Client: A loop methionine sits beside a helix rich in charged residues on my target, a DUF4326 domain-containing protein from unclassified Caudoviricetes. What suits that surface?

The target sequence is: MVTKVVNMHKDRHFDIDITRNGMYGNPFILGKDGDRVNVINKFRDWIKGISCQEVEPIRRRSIVESLPSMKDKVLGCVCAPNPCHGDVYVDFIEGVEEIIC

My starting minibinder is: LSERQRALVRELFEEYKAAGEEPSPKIVFYVLRVQFRIRFPDEAGALSPGEEARLVRRMADLFLELQRADRAQ

In silico complex, binder last:
């Protein structure tokens, strides 16, 4: 099993909703907070704890604490195959990226 | 609710208050569910999904009561 991202409109089976309907949504909004690359990078730095520390700090901590429980799960988004914050979750869960603080 | 469960809710409420943040009821529910599973894994594992949801809902209701009481001051 590996952690992967699927588009919930194209695949019916997923384990965790990572949209804003749950707690795993990207707080940085495409268009409002930058283009697609910018909001994904803001999300990455937010989860790492190196920037935007004032943005929903309690939700961020809960996300970080729950990352081990997301391993080997199918993450449901509405973006794939376009890049999204789900790719960041995969990077952290699979050990490609590390939490700094 | 047990005393440990009440303590979790009060702790979370004080963290949000210190941050100056008023989370939506939906976020409160999900954050509490994560914290419940982390702090009380044996209790969480013993509950069905429906039982867990009802317990976490009661914890979320206590959060909202604390919020209302704080606003009244």
């Amino acid at each position: 099993m590996v952690t992967k991202v699927v588009n919930m409109h194209k695949d019916r089976h997923f384990d965790i909703d990572i949209t804003r309907n749950g707690m795993y949504g990207n707080p940085f909004i495409l268009g409002k907070d930058g283009d697609r690359v910018n909001v994904i990078n803001k999300f990455r730095d937010w989860i790492k704890g190196i920037s935007c520390q004032e943005v929903e700090p309690i939700r961020r901590r809960s996300i970080v604490e729950s990352l081990p429980s997301m391993k080997d799960k199918v993450l449901g988004c509405v973006c794939a195959p376009n890049p999204c914050h789900g790719d960041v979750y995969v990077d952290f869960i699979e050990g490609v990226e590390e939490i700094i603080c | 609710l047990s005393e440990r469960q009440r303590a979790l809710v009060r702790e979370l409420f004080e963290e949000y208050k210190a941050a100056g943040e008023e989370p939506s009821p939906k976020i409160v529910f999900y954050v509490l569910r994560v914290q419940f599973r982390i702090r009380f894994p044996d209790e969480a594992g013993a509950l069905s999904p429906g039982e867990e949801a009802r317990l976490v809902r009661r914890m979320a209701d206590l959060f909202l009561e604390l919020q209302r009481a704080d606003r009244a001051q």

Consultant: Every structure and binding change here is computed from modelled interfaces rather than measured. Each trial modifies the running best, initially your starting design, and is compared with it.

Client: What does Ile38Leu do in the binder's second helix?

Consultant: It is predicted to be tolerated, with no clear gain. Both isomers rest against target Glu65, so the position of the branch seems unimportant. Ile38 stays.

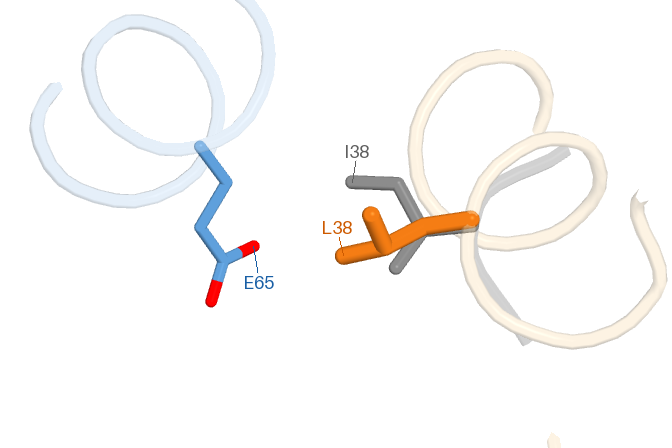
Ile38Leu beside target Glu65, with the old side chain gray, the new one orange and target residues blue. In every panel, a dashed line is a polar contact in that particular model; the text counts only contacts that most of the models share.

Client: And Lys26Asp, earlier in that helix?

Consultant: The modelled interaction gets weaker. Lys26 touches target Asn21 and hydrogen-bonds to the backbone of target Arg20. Short, negative aspartate could not donate that bond, but the variant cannot be placed reliably, so this explanation is tentative.

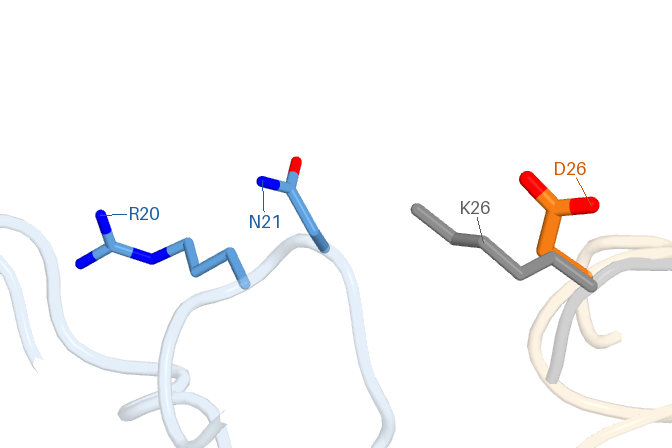
Lys26Asp with target Arg20 and Asn21.

Client: Next door, how does Ile27Val fare?

Consultant: It comes out behind in the prediction. Both residues lie against target Arg59, so the contacts don't explain the loss. Valine, one carbon smaller, may fill the space less well.

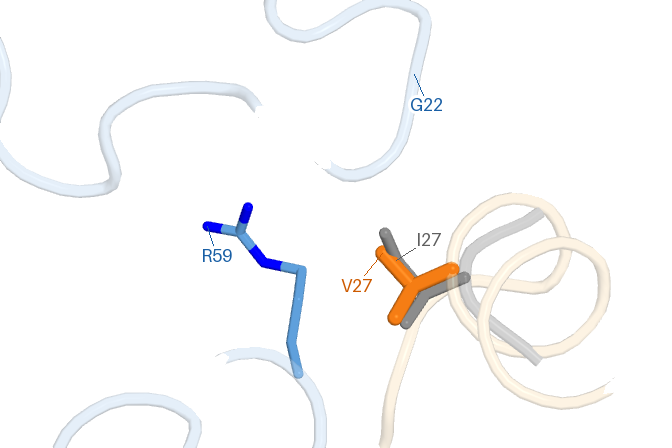
Ile27Val near target Gly22 and Arg59.

Client: What about Tyr30Phe, a turn further along?

Consultant: It scores about level with the running best, so Tyr30 stays. Tyrosine covers target Gly22 and Met23, the loop methionine. Phenylalanine instead meets target Met23, Tyr24, Ser62 and Ile63, while neighbouring binder contacts shift. The hydroxyl appears dispensable.

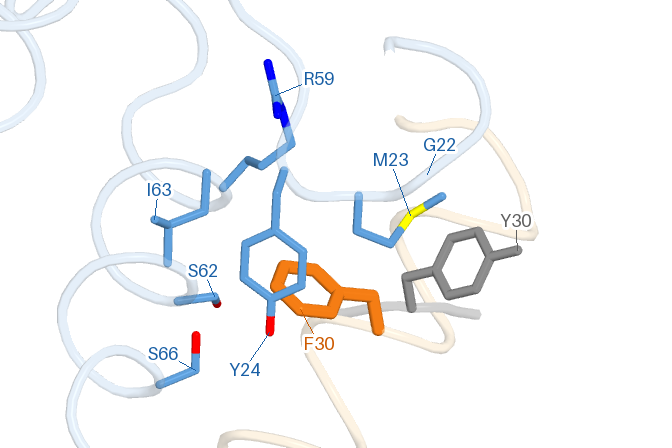
Tyr30Phe among target Gly22, Met23, Tyr24, Ser62 and Ile63.

Client: In the first helix, what happens with Glu15Asp?

Consultant: Predicted binding is essentially unchanged. Aspartate preserves the salt bridge to target Arg61 and touches target Ile58, while binder Val31 loses target Ser62. Either acid seems to serve, and Glu15 remains.

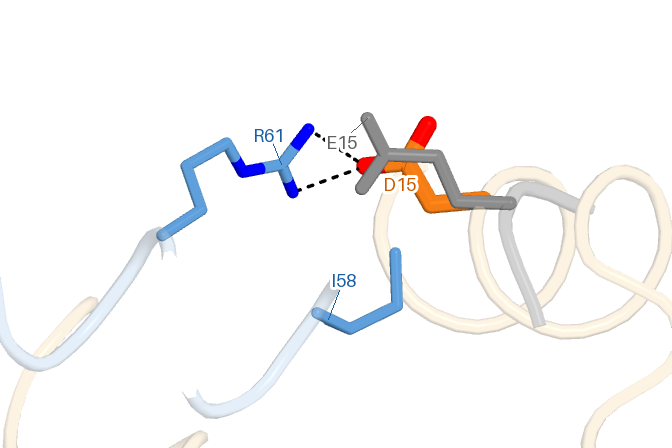
Glu15Asp with target Ile58 and Arg61.

Client: And Tyr16Val beside it?

Consultant: That design is predicted to bind far more weakly. Tyrosine leans on target Ile58, and a short, branched valine might not reach it. The variant has no dependable modelled arrangement to confirm that.

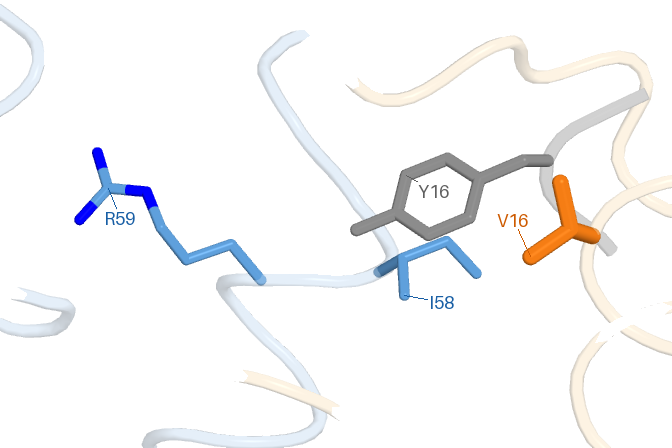
Tyr16Val near target Ile58 and Arg59.

Client: Back in the second helix, what does Ile38Asp give?

Consultant: It is predicted to be damaging. Packing against target Glu65 gives way to two negative charges close together, and binder Gln35 loses its hydrogen bonds to target Ser62 and Glu65. Repulsion is a likely cause.

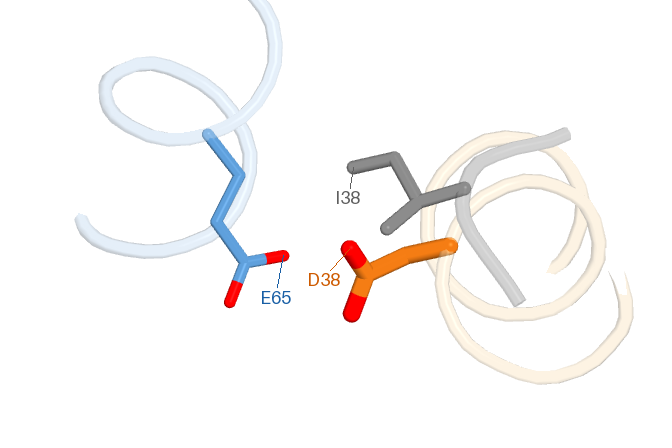
Ile38Asp beside target Glu65.

Client: Suppose Tyr16Met and Ile27Tyr come together, one in each of those helices?

Consultant: The pair scores far below the running best, which is still the starting design. The original residues contact target Ile58 and Arg59 respectively, but their replacements cannot be positioned with confidence. This trial alone cannot assign blame to either swap.

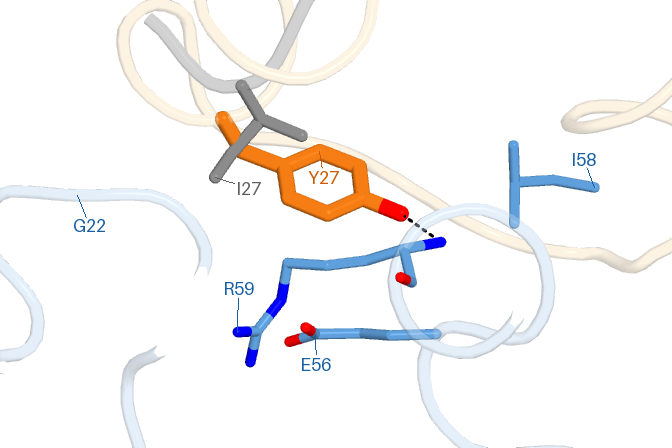
Ile27Tyr with target Gly22, Glu56, Ile58 and Arg59.

Client: How about Gln35Glu with Ile38Arg, both in the second helix?

Consultant: They come out ahead in the prediction, and both enter the running best. Position 35 trades hydrogen bonds to target Ser62 and Glu65 for a salt bridge to target Arg61, although its new charge lies near Glu65. Binder Arg38 keeps the packing against Glu65 and adds a salt bridge to it. Charge pairing plausibly helps, but neither swap can be credited separately.

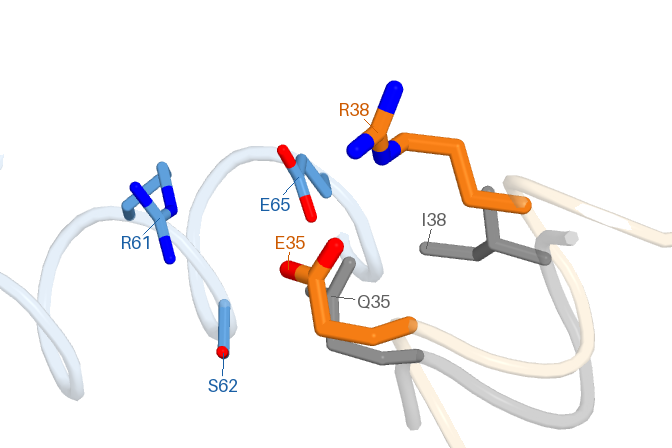
Gln35Glu and Ile38Arg with target Arg61, Ser62 and Glu65.

Client: On that design, what does Glu15Leu do?

Consultant: The modelled interaction gets much weaker. Glutamate here rests on target Ile58 and pairs with target Arg61, whereas leucine only grazes them. It apparently sacrifices both charge attraction and fit.

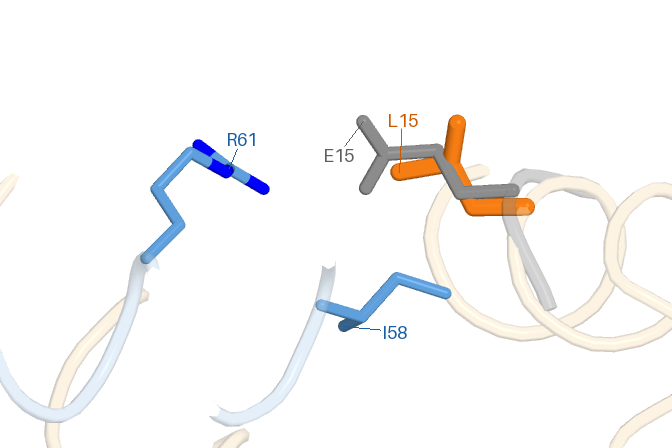
Glu15Leu beside target Ile58 and Arg61.

Client: And Lys26Arg?

Consultant: The prediction hardly moves, so Lys26 stays. Arginine retains contact with target Asn21 but lacks the hydrogen bond that lysine now makes to its backbone. Given the aspartate result, a long, positive side chain may matter more than that bond.

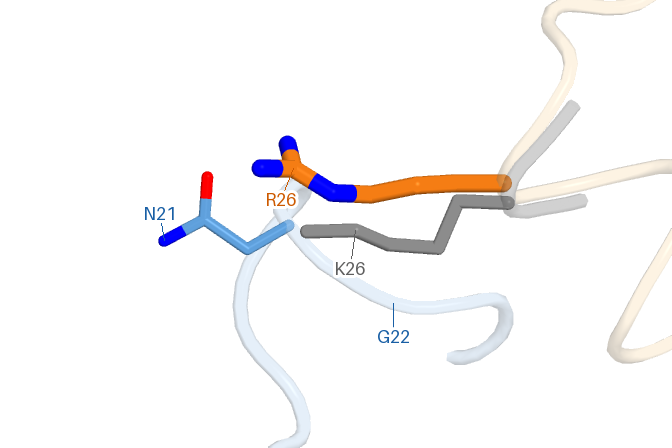
Lys26Arg near target Asn21 and Gly22.

Client: What comes of Tyr30Val?

Consultant: It scores below the running best. Valine keeps target Met23 but loses Gly22, and binder Ile27 also loses its contact with Met23. Binder Glu21 gains a hydrogen bond to the backbone of target Glu56, but valine seems too short to cover the methionine's loop.

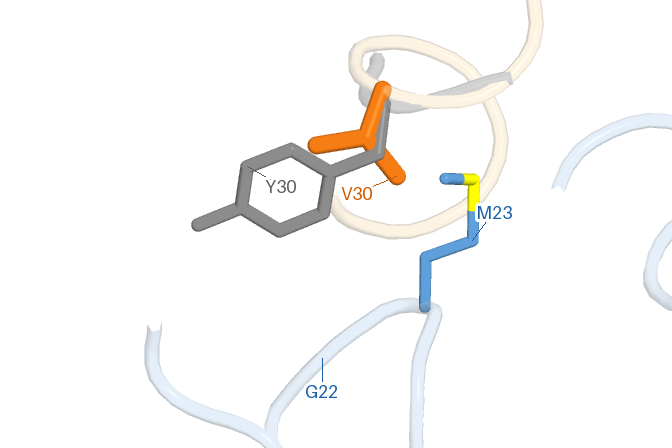
Tyr30Val with target Gly22 and Met23.

Client: How does Glu15Ala compare?

Consultant: It falls far behind in the prediction. Alanine still touches target Ile58, but target Arg61 loses its salt bridges to both position 15 and binder Glu35. Since aspartate is tolerated and leucine is not, the negative charge looks important.

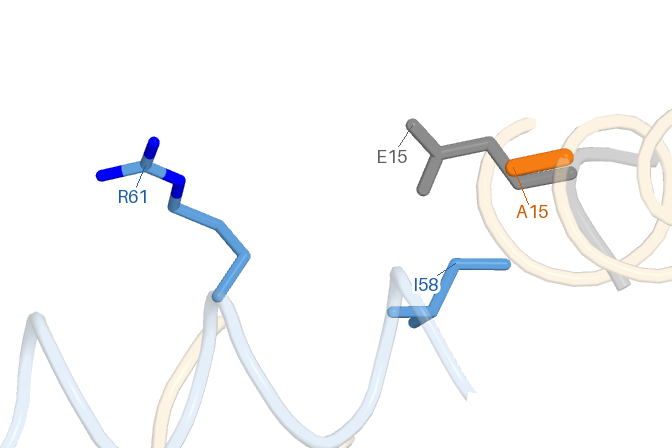
Glu15Ala near target Ile58 and Arg61.

Client: What about Tyr16Met alone?

Consultant: It is predicted to bind more tightly and becomes the running best. Methionine keeps the contact with target Ile58. Binder Ala19 now meets target Pro57, while Glu21, in the binder's loop, settles against Ile58 and hydrogen-bonds to its backbone. A flexible side chain may let the surfaces approach while retaining reach that valine lacks.

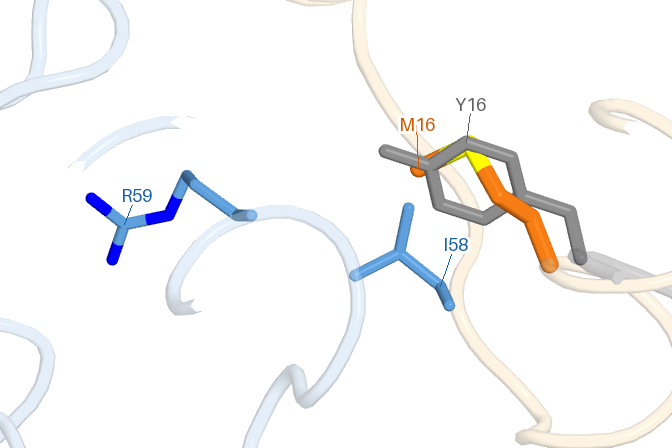
Tyr16Met with target Ile58 and Arg59.

Client: And Lys26Arg together with Val34Ser in the second helix?

Consultant: The combination is predicted to be damaging. Arginine forms a salt bridge with target Asp17, where lysine in this design only brushes target Asn21. Serine keeps valine's contact with target Ser62 but loses Met23, and binder Tyr30 loses target Gly22. The earlier tolerance of Lys26Arg casts suspicion on serine, though that comparison involves a different running best.

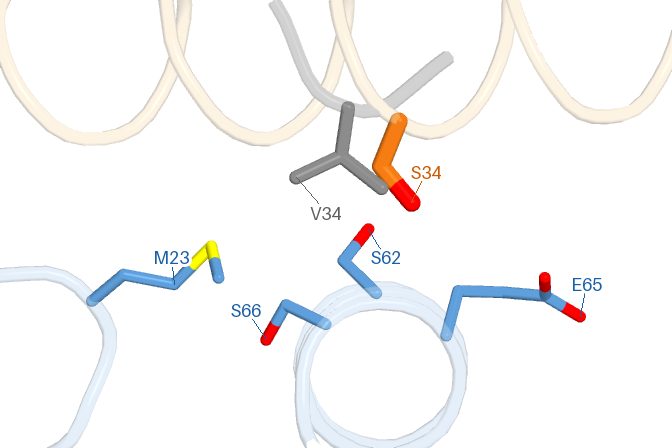
Val34Ser among target Met23, Ser62, Glu65 and Ser66.

Client: What about Ile27Tyr alone?

Consultant: It scores far below the running best. Tyrosine keeps target Arg59, adds target Gly22 and Met23, and hydrogen-bonds to target Glu56, while binder Tyr30 loses Gly22. These contacts don't readily explain so large a drop, though the ring may crowd its neighbours. This swap probably also accounts for the poor result when paired with Tyr16Met.

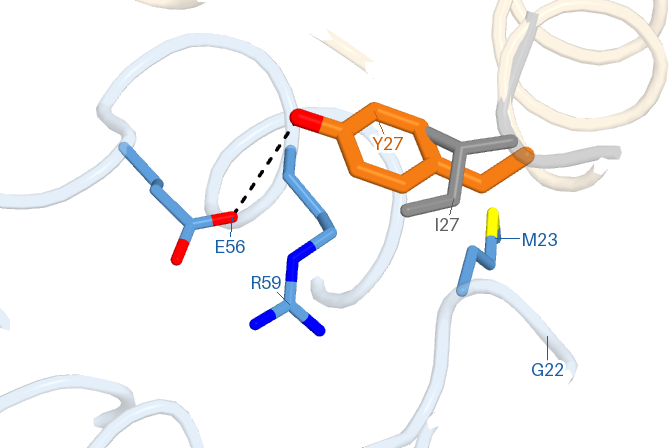
Ile27Tyr among target Gly22, Met23, Glu56 and Arg59.

Client: Where does Tyr30Leu land?

Consultant: The modelled interaction gets stronger, and the swap joins the running best. Like tyrosine, leucine covers target Gly22 and Met23. Elsewhere, binder Lys26 gains a salt bridge to target Asp17, and binder Glu21 reaches target Pro57. Leucine may offer more reach than valine while fitting more easily than either aromatic ring.

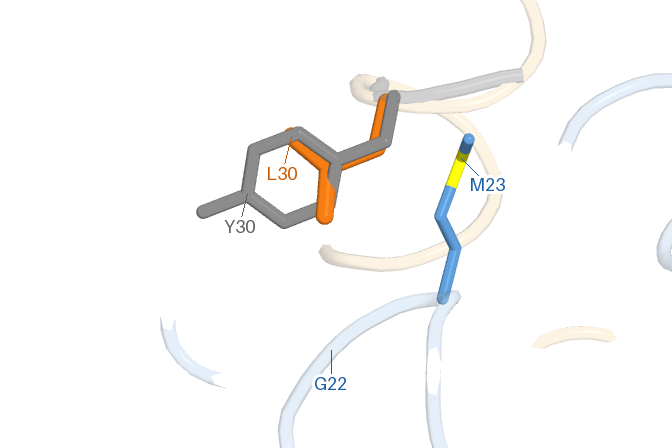
Tyr30Leu beside target Gly22 and Met23.

Client: What is the effect of Val34Asn?

Consultant: It is predicted to bind more weakly. Valine's packing against target Met23 and Ser62 is replaced by hydrogen bonds to target Ser66 and to Ser62, including its backbone. Those bonds may not repay the cost of stripping water from an amide and losing the nonpolar contact.

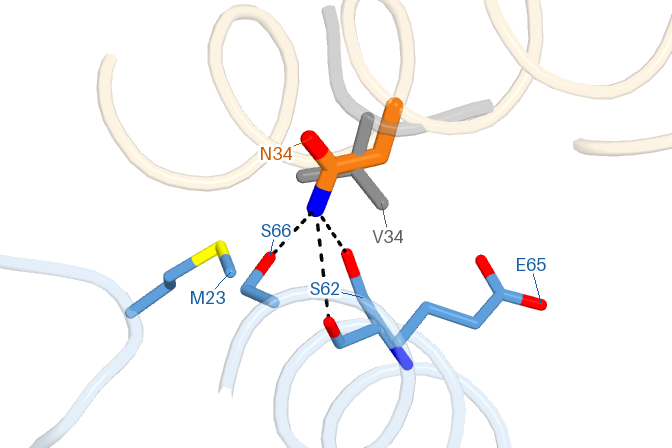
Val34Asn with target Met23, Ser62, Glu65 and Ser66.

Client: And Glu15Leu on the current running best?

Consultant: It comes out behind in the prediction. Leucine does hold the contact with target Ile58 this time, which may explain the smaller penalty, but it cannot replace the salt bridge to target Arg61. Glu15 stays.

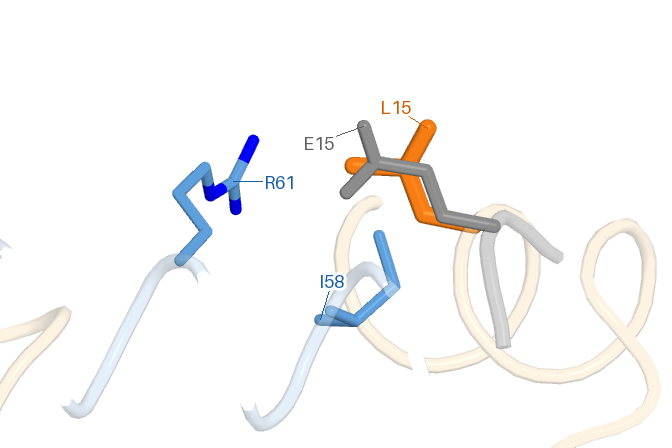
Glu15Leu with target Ile58 and Arg61.

Client: Which design is best overall?

Consultant: The one carrying Tyr16Met, Tyr30Leu, Gln35Glu and Ile38Arg. It scores far above the starting design, and its interface is predicted with confidence.

Its sequence is: LSERQRALVRELFEEMKAAGEEPSPKIVFLVLRVEFRRRFPDEAGALSPGEEARLVRRMADLFLELQRADRAQ

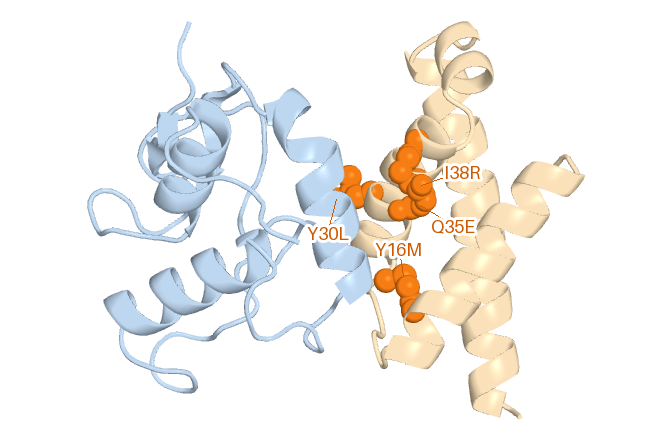
The whole final complex, with the target pale blue, the binder pale orange and side chains that differ from the start as orange spheres.

Client: So what does this target want from a binder?

Consultant: The predictions favor moderately sized nonpolar side chains flanked by complementary charges. For packing, they favor binder Met16 on target Ile58, Ile27 against target Gly22 and Arg59, Leu30 over target Gly22 and Met23, and Val34 against target Met23 and Ser62. Binder Ala19, Glu21 and Val31 also make contacts, but no swap tests them.

For charge, they favor an acid at binder position 15 facing target Arg61, and lysine or arginine at 26 near target Asp17 and Asn21. Binder Glu35 and Arg38 are favored as a pair. In the final model Glu35 still bridges to target Arg61, while Arg38 rests against target Glu65 without its earlier salt bridge and lies near Arg61's like charge.

The predictions argue against removing the acid at binder position 15, placing aspartate at 26 or 38, shrinking 16, 27 or 30 to valine, putting tyrosine at 27, or making 34 polar. On this surface, extra hydrogen bonds appear to be a poor substitute for a side chain that fits.